# Serine acetyltransferase minibinder: residue changes and their predicted effects

The target is serine acetyltransferase from Flavobacteriaceae.

Target sequence: MKKLKKLVLSDLKRYGYENNFFNAYFKIPGFRFSLYLRITQSLKSNKILYNLCKIMLRQMSYKYGIDIYPTTRIGKGFYIGHFGGIVVNGNTSIGNNVNISQGVTIGRISNGKNQGVPVIGDLVWLGASSVIVGGITIGSGSVIGPGSYVNFDVPENCLVMGNPGKIIKTGYINGMNNNICV

Starting binder design: MSLEDIEEMIMLFFYIYLVKDIDPNANTESVLEIIRREFDELDLGPGIKRRLRRLARMLERFFRRRRRRR

Co-folded model of the target and the binder:
Amino acid sequence: MKKLKKLVLSDLKRYGYENNFFNAYFKIPGFRFSLYLRITQSLKSNKILYNLCKIMLRQMSYKYGIDIYPTTRIGKGFYIGHFGGIVVNGNTSIGNNVNISQGVTIGRISNGKNQGVPVIGDLVWLGASSVIVGGITIGSGSVIGPGSYVNFDVPENCLVMGNPGKIIKTGYINGMNNNICV
Amino acid sequence: MSLEDIEEMIMLFFYIYLVKDIDPNANTESVLEIIRREFDELDLGPGIKRRLRRLARMLERFFRRRRRRR
Repeated sequence: MKKLKKLVLSDLKRYGYENNFFNAYFKIPGFRFSLYLRITQSLKSNKILYNLCKIMLRQMSYKYGIDIYPTTRIGKGFYIGHFGGIVVNGNTSIGNNVNISQGVTIGRISNGKNQGVPVIGDLVWLGASSVIVGGITIGSGSVIGPGSYVNFDVPENCLVMGNPGKIIKTGYINGMNNNICV
Repeated sequence: MSLEDIEEMIMLFFYIYLVKDIDPNANTESVLEIIRREFDELDLGPGIKRRLRRLARMLERFFRRRRRRR
């Protein structure tokens, strides 16, 4: 219960709505979805409530176009910039203070090189309509530019752009993630 | 009761217990009056506020029944 509260309040802070819960709930679909995602995850040990909340969450997924399963590991301070077209494989791990924009796909590669599901580090910024696929790591602090296709490991503090994706800068100072939770 | 009502009831329950750290079973003063005052200060449409007040009354009746059973 205390952990759930801390996670939800950390998410709320990322939107700049600290101490403004009701306005965030009614005005920010990304925060609203994250709230019910975290509530559902907190009920995992109670199979009846967990399954009921999963059904509710699925309906919200249809409503907002945010497809993130409660199996997904997501650190504190999760920020969903806009709703629509977001798909995250349920085996994904996402670090702290990550930004995910509309239209982002985090997907599995089933066979061959880089088979698996991505691991997303802390303070990563995932730009609109980017595609991150395979058993790769996106290093902490990295920025995935809008529309980028990434199927390779990205070191920490990199800027990636393009389809196919390329590392454009290393040692990149990411100033994109606001209201960081420590 | 609609799906939206269920979602908002869960949200109100979360808000009371977890955000405000209020145990409505312990007592006392109407938690719902405290929440209603906060609703009135919000920039929300009158339709949303009316729905939330209805849901808050349902929660208050639920908690009052639980207190009487103890």

Every structure and every binding outcome described here is the output of a structure prediction model, not a laboratory measurement.

## Val19 to Glu and Phe39 to Met

In the starting design, which is the first current lead, binder Val19 in helix 1 only grazes target Lys5, and binder Phe39 in helix 3 rests against target Phe22. What happens when both change together?

Prediction: The mutant ranks worse, and the starting design stays the current lead. Glu19 now lies against target Phe21, while Met39 holds no lasting contact. A charged side chain against a greasy ring is a plausible cost, but the two changes are not separated.

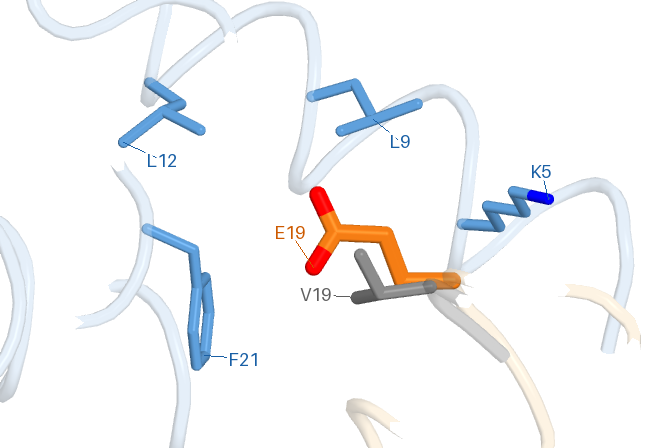
Close-up of Val19 to Glu, with the old side chain in gray, the new one in orange and target residues Lys5, Leu9, Leu12 and Phe21 in blue. Each close-up shows one of several predicted models, with close polar atoms joined by dashes; the text follows the consensus of the predictions, so the two can differ.

## Tyr15 to Phe

Binder Tyr15, in helix 1, sits against target Phe21 and Phe22. Does it matter if the ring stays but its hydroxyl goes?

Prediction: The mutant scores far below the current lead, which is unchanged. The model no longer places Phe15 against the target with any confidence. The hydroxyl seems to matter, yet Tyr15 shows no hydrogen bond to the target, so the contacts do not explain why.

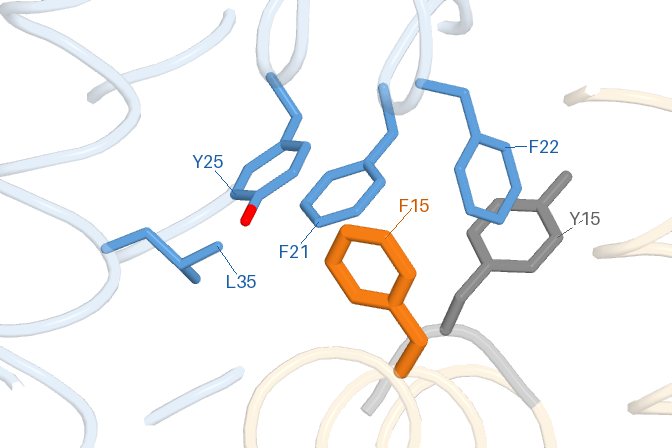
Close-up of Tyr15 to Phe, with target residues Phe21, Phe22, Tyr25 and Leu35.

## Glu7 to Met, Asp21 to Ser, Leu42 to Met and Leu44 to Met

Binder Glu7, in helix 1, touches target Tyr36, Met56 and Met60, and its backbone hydrogen-bonds to Tyr36. Asp21, at the other end of that helix, forms a salt bridge with target Lys5. In a loop, Leu42 meets target Phe22 and Leu44 meets Phe26. How does a mutant with all four changes fare?

Prediction: Computed binding goes down sharply, and the current lead stands. None of the new side chains gets a trustworthy position. Serine cannot form the salt bridge to Lys5, which may contribute, but the four changes cannot be told apart.

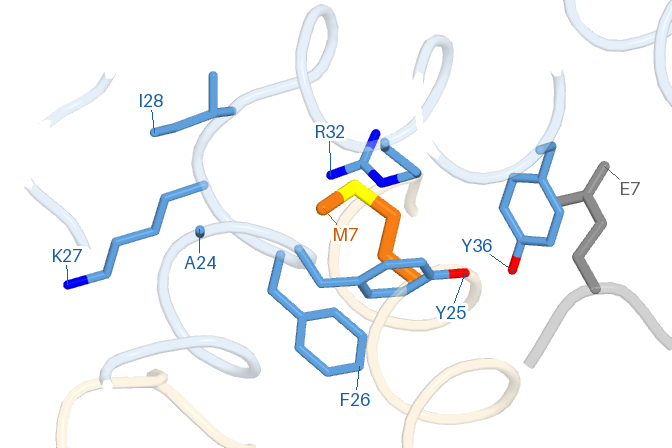
Close-up of Glu7 to Met, laid onto the earlier design's pose, with target residues Ala24, Tyr25, Phe26, Lys27, Ile28, Arg32 and Tyr36.

## Ile22 to Lys and Leu44 to Met

Binder Ile22, in helix 1, has no lasting contact with the target. Leu44, in the loop, rests against target Phe26. What does this pair of changes do?

Prediction: The mutant comes out ahead and becomes the current lead, so Lys22 and Met44 are carried forward. Lys22 lightly touches target Asn19, and Met44 keeps its place on Phe26. Nearby, binder Met11 gains target Leu35, while Leu18 gives up a backbone hydrogen bond to Lys5. A polar side chain probably suits the surroundings of Asn19 better than isoleucine, though the pair shares the credit.

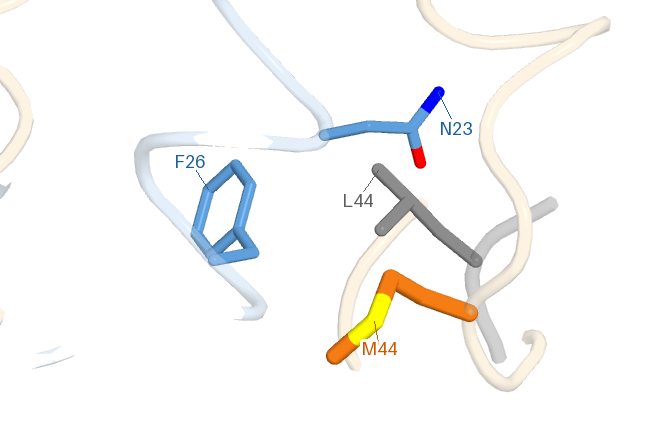
Close-up of Leu44 to Met, with target residues Asn23 and Phe26.

## Leu3 to Arg, Phe14 to Leu, Tyr15 to Leu and Ile35 to Glu

Three of these binder residues are in helix 1: Leu3 touches target Gln59, Phe14 touches Leu4, Lys5, Val8, Phe21 and Leu35, and Tyr15 touches Phe21 and Phe22. Ile35, in helix 3, also meets Phe22. Can the interface absorb all four changes?

Prediction: The mutant ranks far worse, and the current lead remains. The new side chains have no reliable placement. A negative charge at position 35, facing Phe22, is one likely problem, but nothing here isolates it from the others.

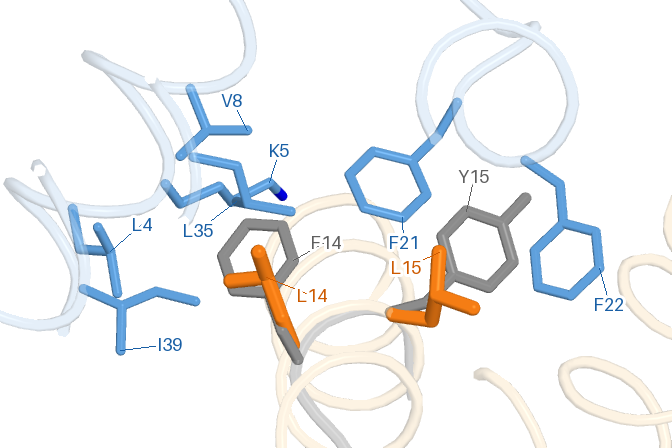
Close-up of Phe14 to Leu and Tyr15 to Leu, with target residues Leu4, Lys5, Val8, Phe21, Phe22, Leu35 and Ile39.

## Glu7 to Gln, Glu8 to Asp, Phe39 to Met and Leu52 to Tyr

In the current lead, binder Glu7 touches target Tyr36, Met56 and Met60, with its backbone hydrogen-bonded to Tyr36. Its neighbor Glu8 lies against Phe26. Phe39 covers Phe22, and Leu52, in helix 4, covers Phe26. Where does this mutant rank?

Prediction: It scores below the current lead, which is kept. Gln7 retains the old contacts and its side chain adds a hydrogen bond to the backbone of Met56. Asp8 hydrogen-bonds to Tyr25 and forms a salt bridge with Arg32. Tyr52 stays on Phe26, but Met39 loses Phe22. The extra polar contacts do not bring a better rank, and the contacts leave the cause open.

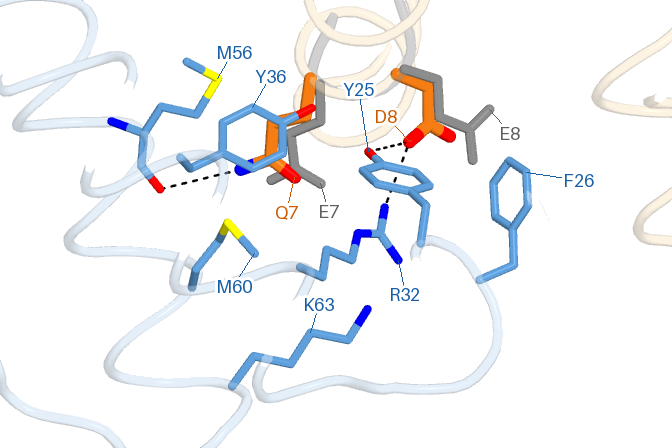
Close-up of Glu7 to Gln and Glu8 to Asp, with target residues Tyr25, Phe26, Arg32, Tyr36, Met56, Met60 and Lys63.

## Glu8 to Lys, Leu12 to Arg, Tyr15 to Phe and Phe39 to Glu

Binder Glu8 rests against target Phe26. Leu12, Tyr15 and Phe39 all touch Phe22, and Tyr15 also reaches Phe21. What follows when these four change at once?

Prediction: The mutant comes out far behind, leaving the current lead in place. No new side chain is confidently positioned. Arg12 and Glu39 bring charge to the greasy surface around Phe22, a probable burden, though the combination hides each share.

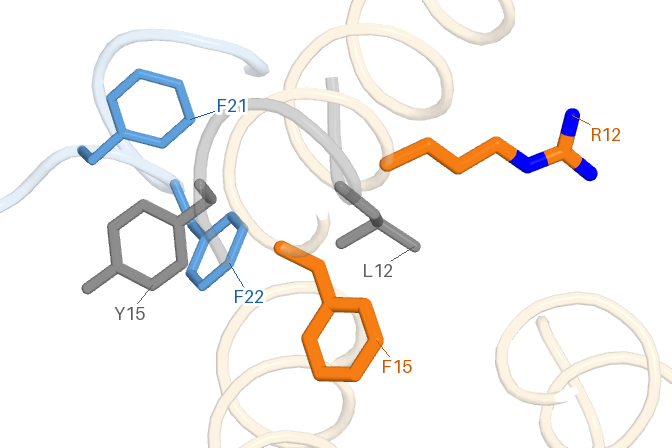
Close-up of Tyr15 to Phe and Leu12 to Arg, laid onto the earlier design's pose, with target residues Phe21 and Phe22.

## Glu7 to Asp

Binder Glu7 still touches target Tyr36, Met56 and Met60 and keeps its backbone hydrogen bond to Tyr36. Is a shorter side chain with the same charge enough?

Prediction: Computed binding goes down, and the current lead is unchanged. Asp7 keeps both the backbone hydrogen bond and the contact with Tyr36, but no longer meets Met56 or Met60. The shorter side chain probably falls short of the two methionines.

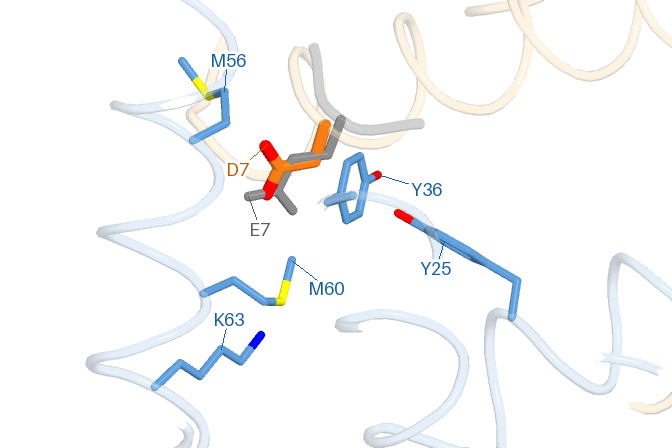
Close-up of Glu7 to Asp, with target residues Tyr25, Tyr36, Met56, Met60 and Lys63.

## Phe14 to Trp and Tyr15 to Ala

Binder Phe14 touches target Leu4, Lys5, Val8, Phe21 and Leu35; Tyr15 beside it touches Phe21 and Phe22. Can one larger and one smaller side chain take over?

Prediction: The mutant scores far below the current lead, which stays. Neither replacement has a dependable pose. Alanine is likely too small to replace tyrosine's contacts, but the effect of tryptophan is not separated from it.

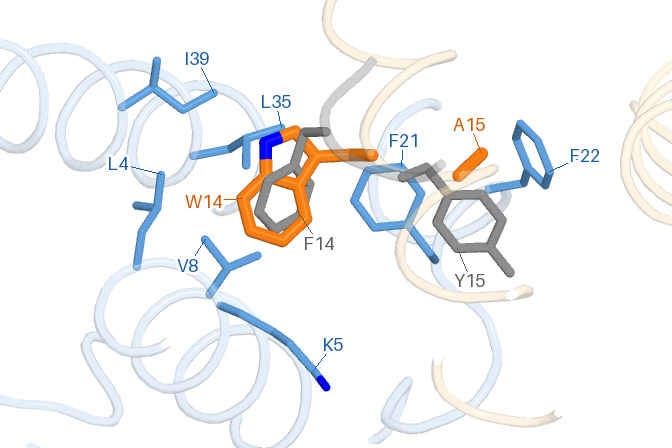
Close-up of Phe14 to Trp and Tyr15 to Ala, with target residues Leu4, Lys5, Val8, Phe21, Phe22, Leu35 and Ile39.

## Tyr17 to Phe

Binder Tyr17, in helix 1, makes only slight contact with target Lys5. Does removing its hydroxyl change anything?

Prediction: The mutant ranks level with the current lead, so the change is not carried forward. Phe17 now lies against target Met1. The hydroxyl appears to contribute little at this position.

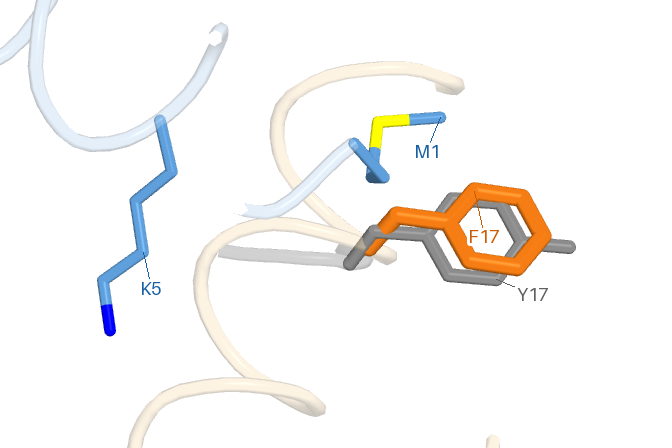
Close-up of Tyr17 to Phe, with target residues Met1 and Lys5.

## Leu42 to Gly

In the current lead, the loop residue Leu42 of the binder touches target Phe22, Asn23 and Phe26. What if its side chain is removed?

Prediction: The mutant ranks worse, and the current lead holds. Gly42 only brushes Asn23, and binder Met11 loses Leu35, although Leu3 gains Met56. Glycine has no side chain to cover the two phenylalanines, which is the likely reason.

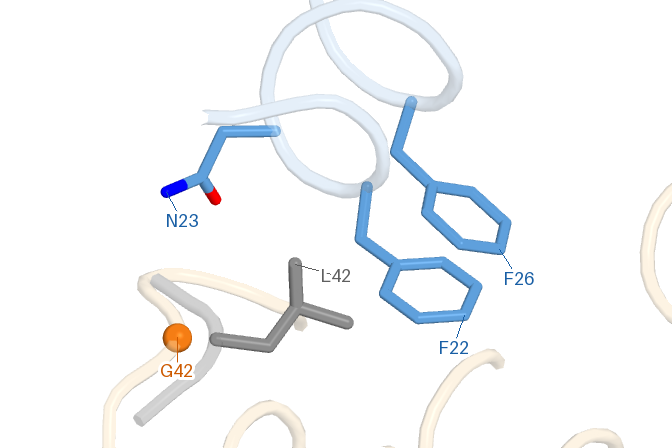
Close-up of Leu42 to Gly, with target residues Phe22, Asn23 and Phe26.

## Glu7 to Met

Binder Glu7 touches target Tyr36, Met56 and Met60, with a backbone hydrogen bond to Tyr36. What does methionine do here as a lone change?

Prediction: Computed binding goes up, and the mutant becomes the current lead, carrying Met7 forward. Met7 keeps every one of those contacts, including the backbone hydrogen bond. Binder Asp43 loses its backbone hydrogen bond to Asn23. An uncharged, greasy side chain probably suits Met56 and Met60 better than glutamate.

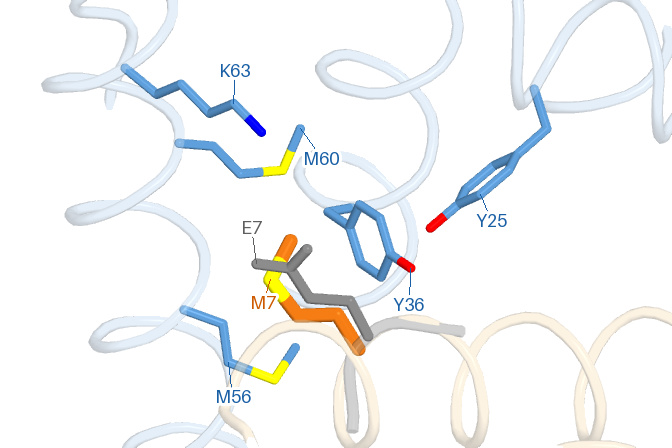
Close-up of Glu7 to Met, with target residues Tyr25, Tyr36, Met56, Met60 and Lys63.

## Phe14 to Glu, Ile35 to Tyr, Phe39 to Ile and Leu52 to Tyr

Binder Phe14 lies among target Leu4, Lys5, Val8, Phe21 and Leu35. Ile35 and Phe39 touch Phe22, and Leu52 touches Phe26. How does the four-change mutant compare?

Prediction: It comes out far behind the current lead, which is retained. The model commits to no position for the new side chains. Glutamate at 14 would put a charge among mostly greasy target residues, a likely cost, but the other changes may matter too.

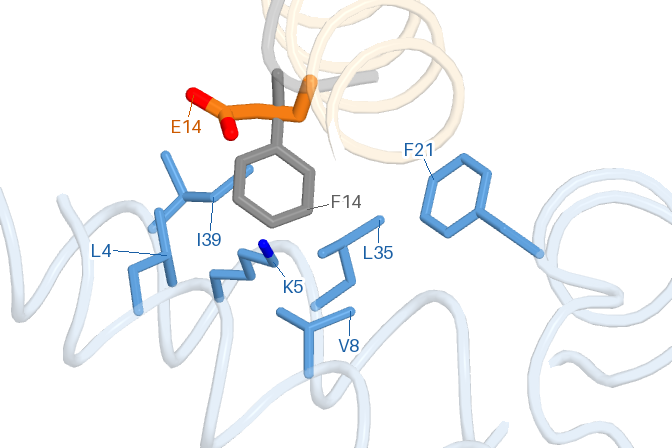
Close-up of Phe14 to Glu, with target residues Leu4, Lys5, Val8, Phe21, Leu35 and Ile39.

## Ile10 to Met, Phe14 to Met, Tyr17 to Met and Asn25 to Ser

In helix 1 of the binder, Ile10 touches target Ile39 and Met56, and Phe14 touches Leu4, Lys5, Val8, Phe21 and Leu35. Tyr17 lies against Met1, and its side chain hydrogen-bonds to the backbone of Lys2. Asn25, in helix 2, has no lasting contact. Where does this mutant land?

Prediction: It scores above the previous design and is the new current lead, with all four changes carried forward. Met10 keeps Met56, Met14 keeps Leu4, Lys5 and Val8, Met17 merely skims Lys5, and Ser25 stays clear of the target. Elsewhere, Lys22 gains a hydrogen bond to Asn19 and Glu38 reaches Asn20, while Phe39 lets go of Phe22. The new polar contacts may help, but no single change can be credited.

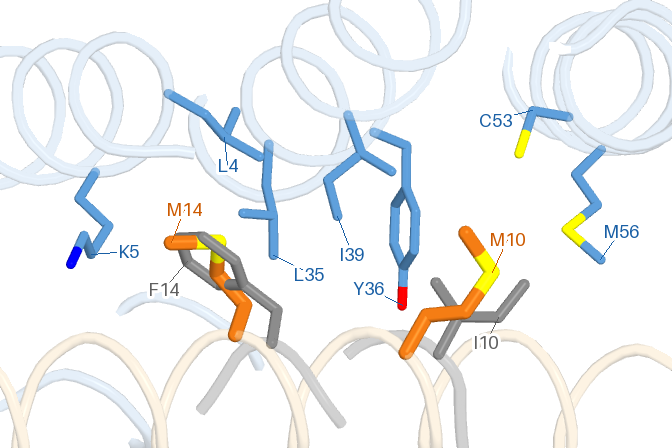
Close-up of Phe14 to Met and Ile10 to Met, with target residues Leu4, Lys5, Leu35, Tyr36, Ile39, Cys53 and Met56.

## Glu8 to Tyr

Binder Glu8 now rests against target Tyr25. Is an aromatic side chain any different here?

Prediction: The mutant is on a par with the current lead, so Glu8 stays. Tyr8 touches both Tyr25 and Phe26, and binder Met10 gains Tyr36 and Ile39. Against that, Glu38 loses Asn20, Phe21 and a side-chain hydrogen bond to the backbone of Phe22. Gains and losses may offset each other.

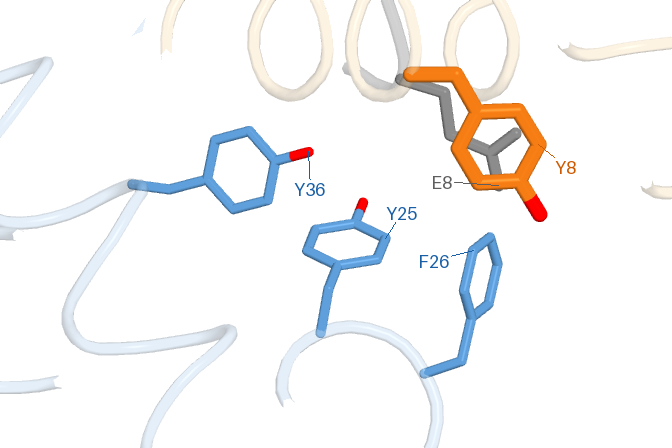
Close-up of Glu8 to Tyr, with target residues Tyr25, Phe26 and Tyr36.

## Leu3 to Ala, Phe13 to Arg, Met17 to Pro and Ile35 to Tyr

Binder Leu3 touches target Met56, Phe13 barely meets Met1, and Met17 has slight contact with Lys5; all three are in helix 1. Ile35, in helix 3, covers Phe22. Does this mutant hold up?

Prediction: It ranks far worse, and the current lead stays. The new side chains cannot be placed reliably. Proline tends to disrupt helices, so position 17 is a reasonable suspect, though not an isolated one.

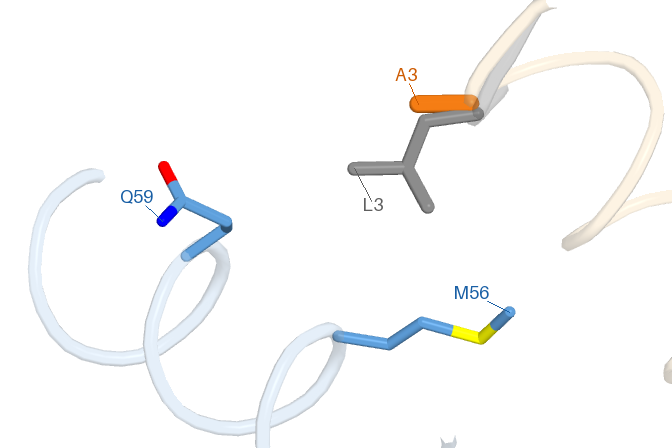
Close-up of Leu3 to Ala, laid onto the earlier design's pose, with target residues Met56 and Gln59.

## Met11 to Phe

Binder Met11, in helix 1, touches target Phe21, Phe22, Tyr25, Phe26 and Leu35. Can a ring replace the flexible methionine?

Prediction: Computed binding goes down by a large margin, and the current lead is kept. Phe11 holds four of the five contacts and drops Leu35. Binder Leu12 also loses Phe22. The bulkier ring may fit less well, but the contacts explain only part of so large a drop.

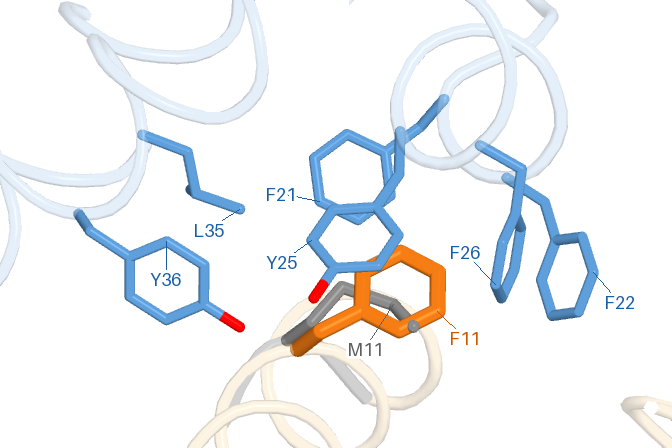
Close-up of Met11 to Phe, with target residues Phe21, Phe22, Tyr25, Phe26, Leu35 and Tyr36.

## The final design

The overall best is the current lead at the close, with Met7, Met10, Met14, Met17, Lys22, Ser25 and Met44. It ranks far better than the starting design in the prediction.

Final design: MSLEDIMEMMMLFMYIMLVKDKDPSANTESVLEIIRREFDELDMGPGIKRRLRRLARMLERFFRRRRRRR

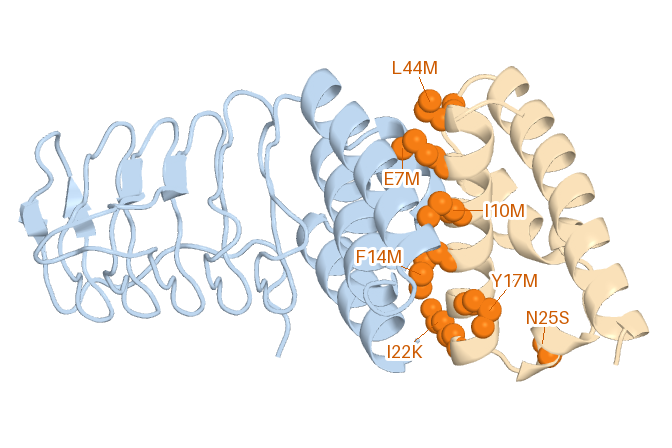
The whole final complex, with the target in pale blue, the binder in pale orange and the side chains that differ from the start as orange spheres.

## What this target wants from a binder

The predictions favor a largely greasy helix 1 against the target's phenylalanines, methionines and Tyr36. Position 7 favors methionine, which reaches Met56 and Met60; aspartate there ranks worse. Positions 11 and 15 look the most demanding: keep methionine at 11 and tyrosine at 15, since phenylalanine alone at either one costs a great deal.

Position 14 accepts methionine within a favorable combination. Its leucine, tryptophan and glutamate versions all appear in poor combinations, so their own effects are unknown. Positions 8 and 17 seem more forgiving, with Glu8 to Tyr and Tyr17 to Phe each making no real difference.

At the edge of the interface, polar and charged residues have a place: Lys22 beside Asn19, Asp21 paired with Lys5, and Glu38 bonded to the backbone of Phe21 and Phe22. In the loop, position 42 favors a greasy side chain over glycine, and methionine serves well at 44. Ile35 is best left alone for now, since it changes only in mutants that do poorly.

What to avoid, as far as the predictions go, is trimming side chains that cover Phe22, Phe26 or the methionines. Charge facing the phenylalanines is also suspect, though it is tested only in combinations.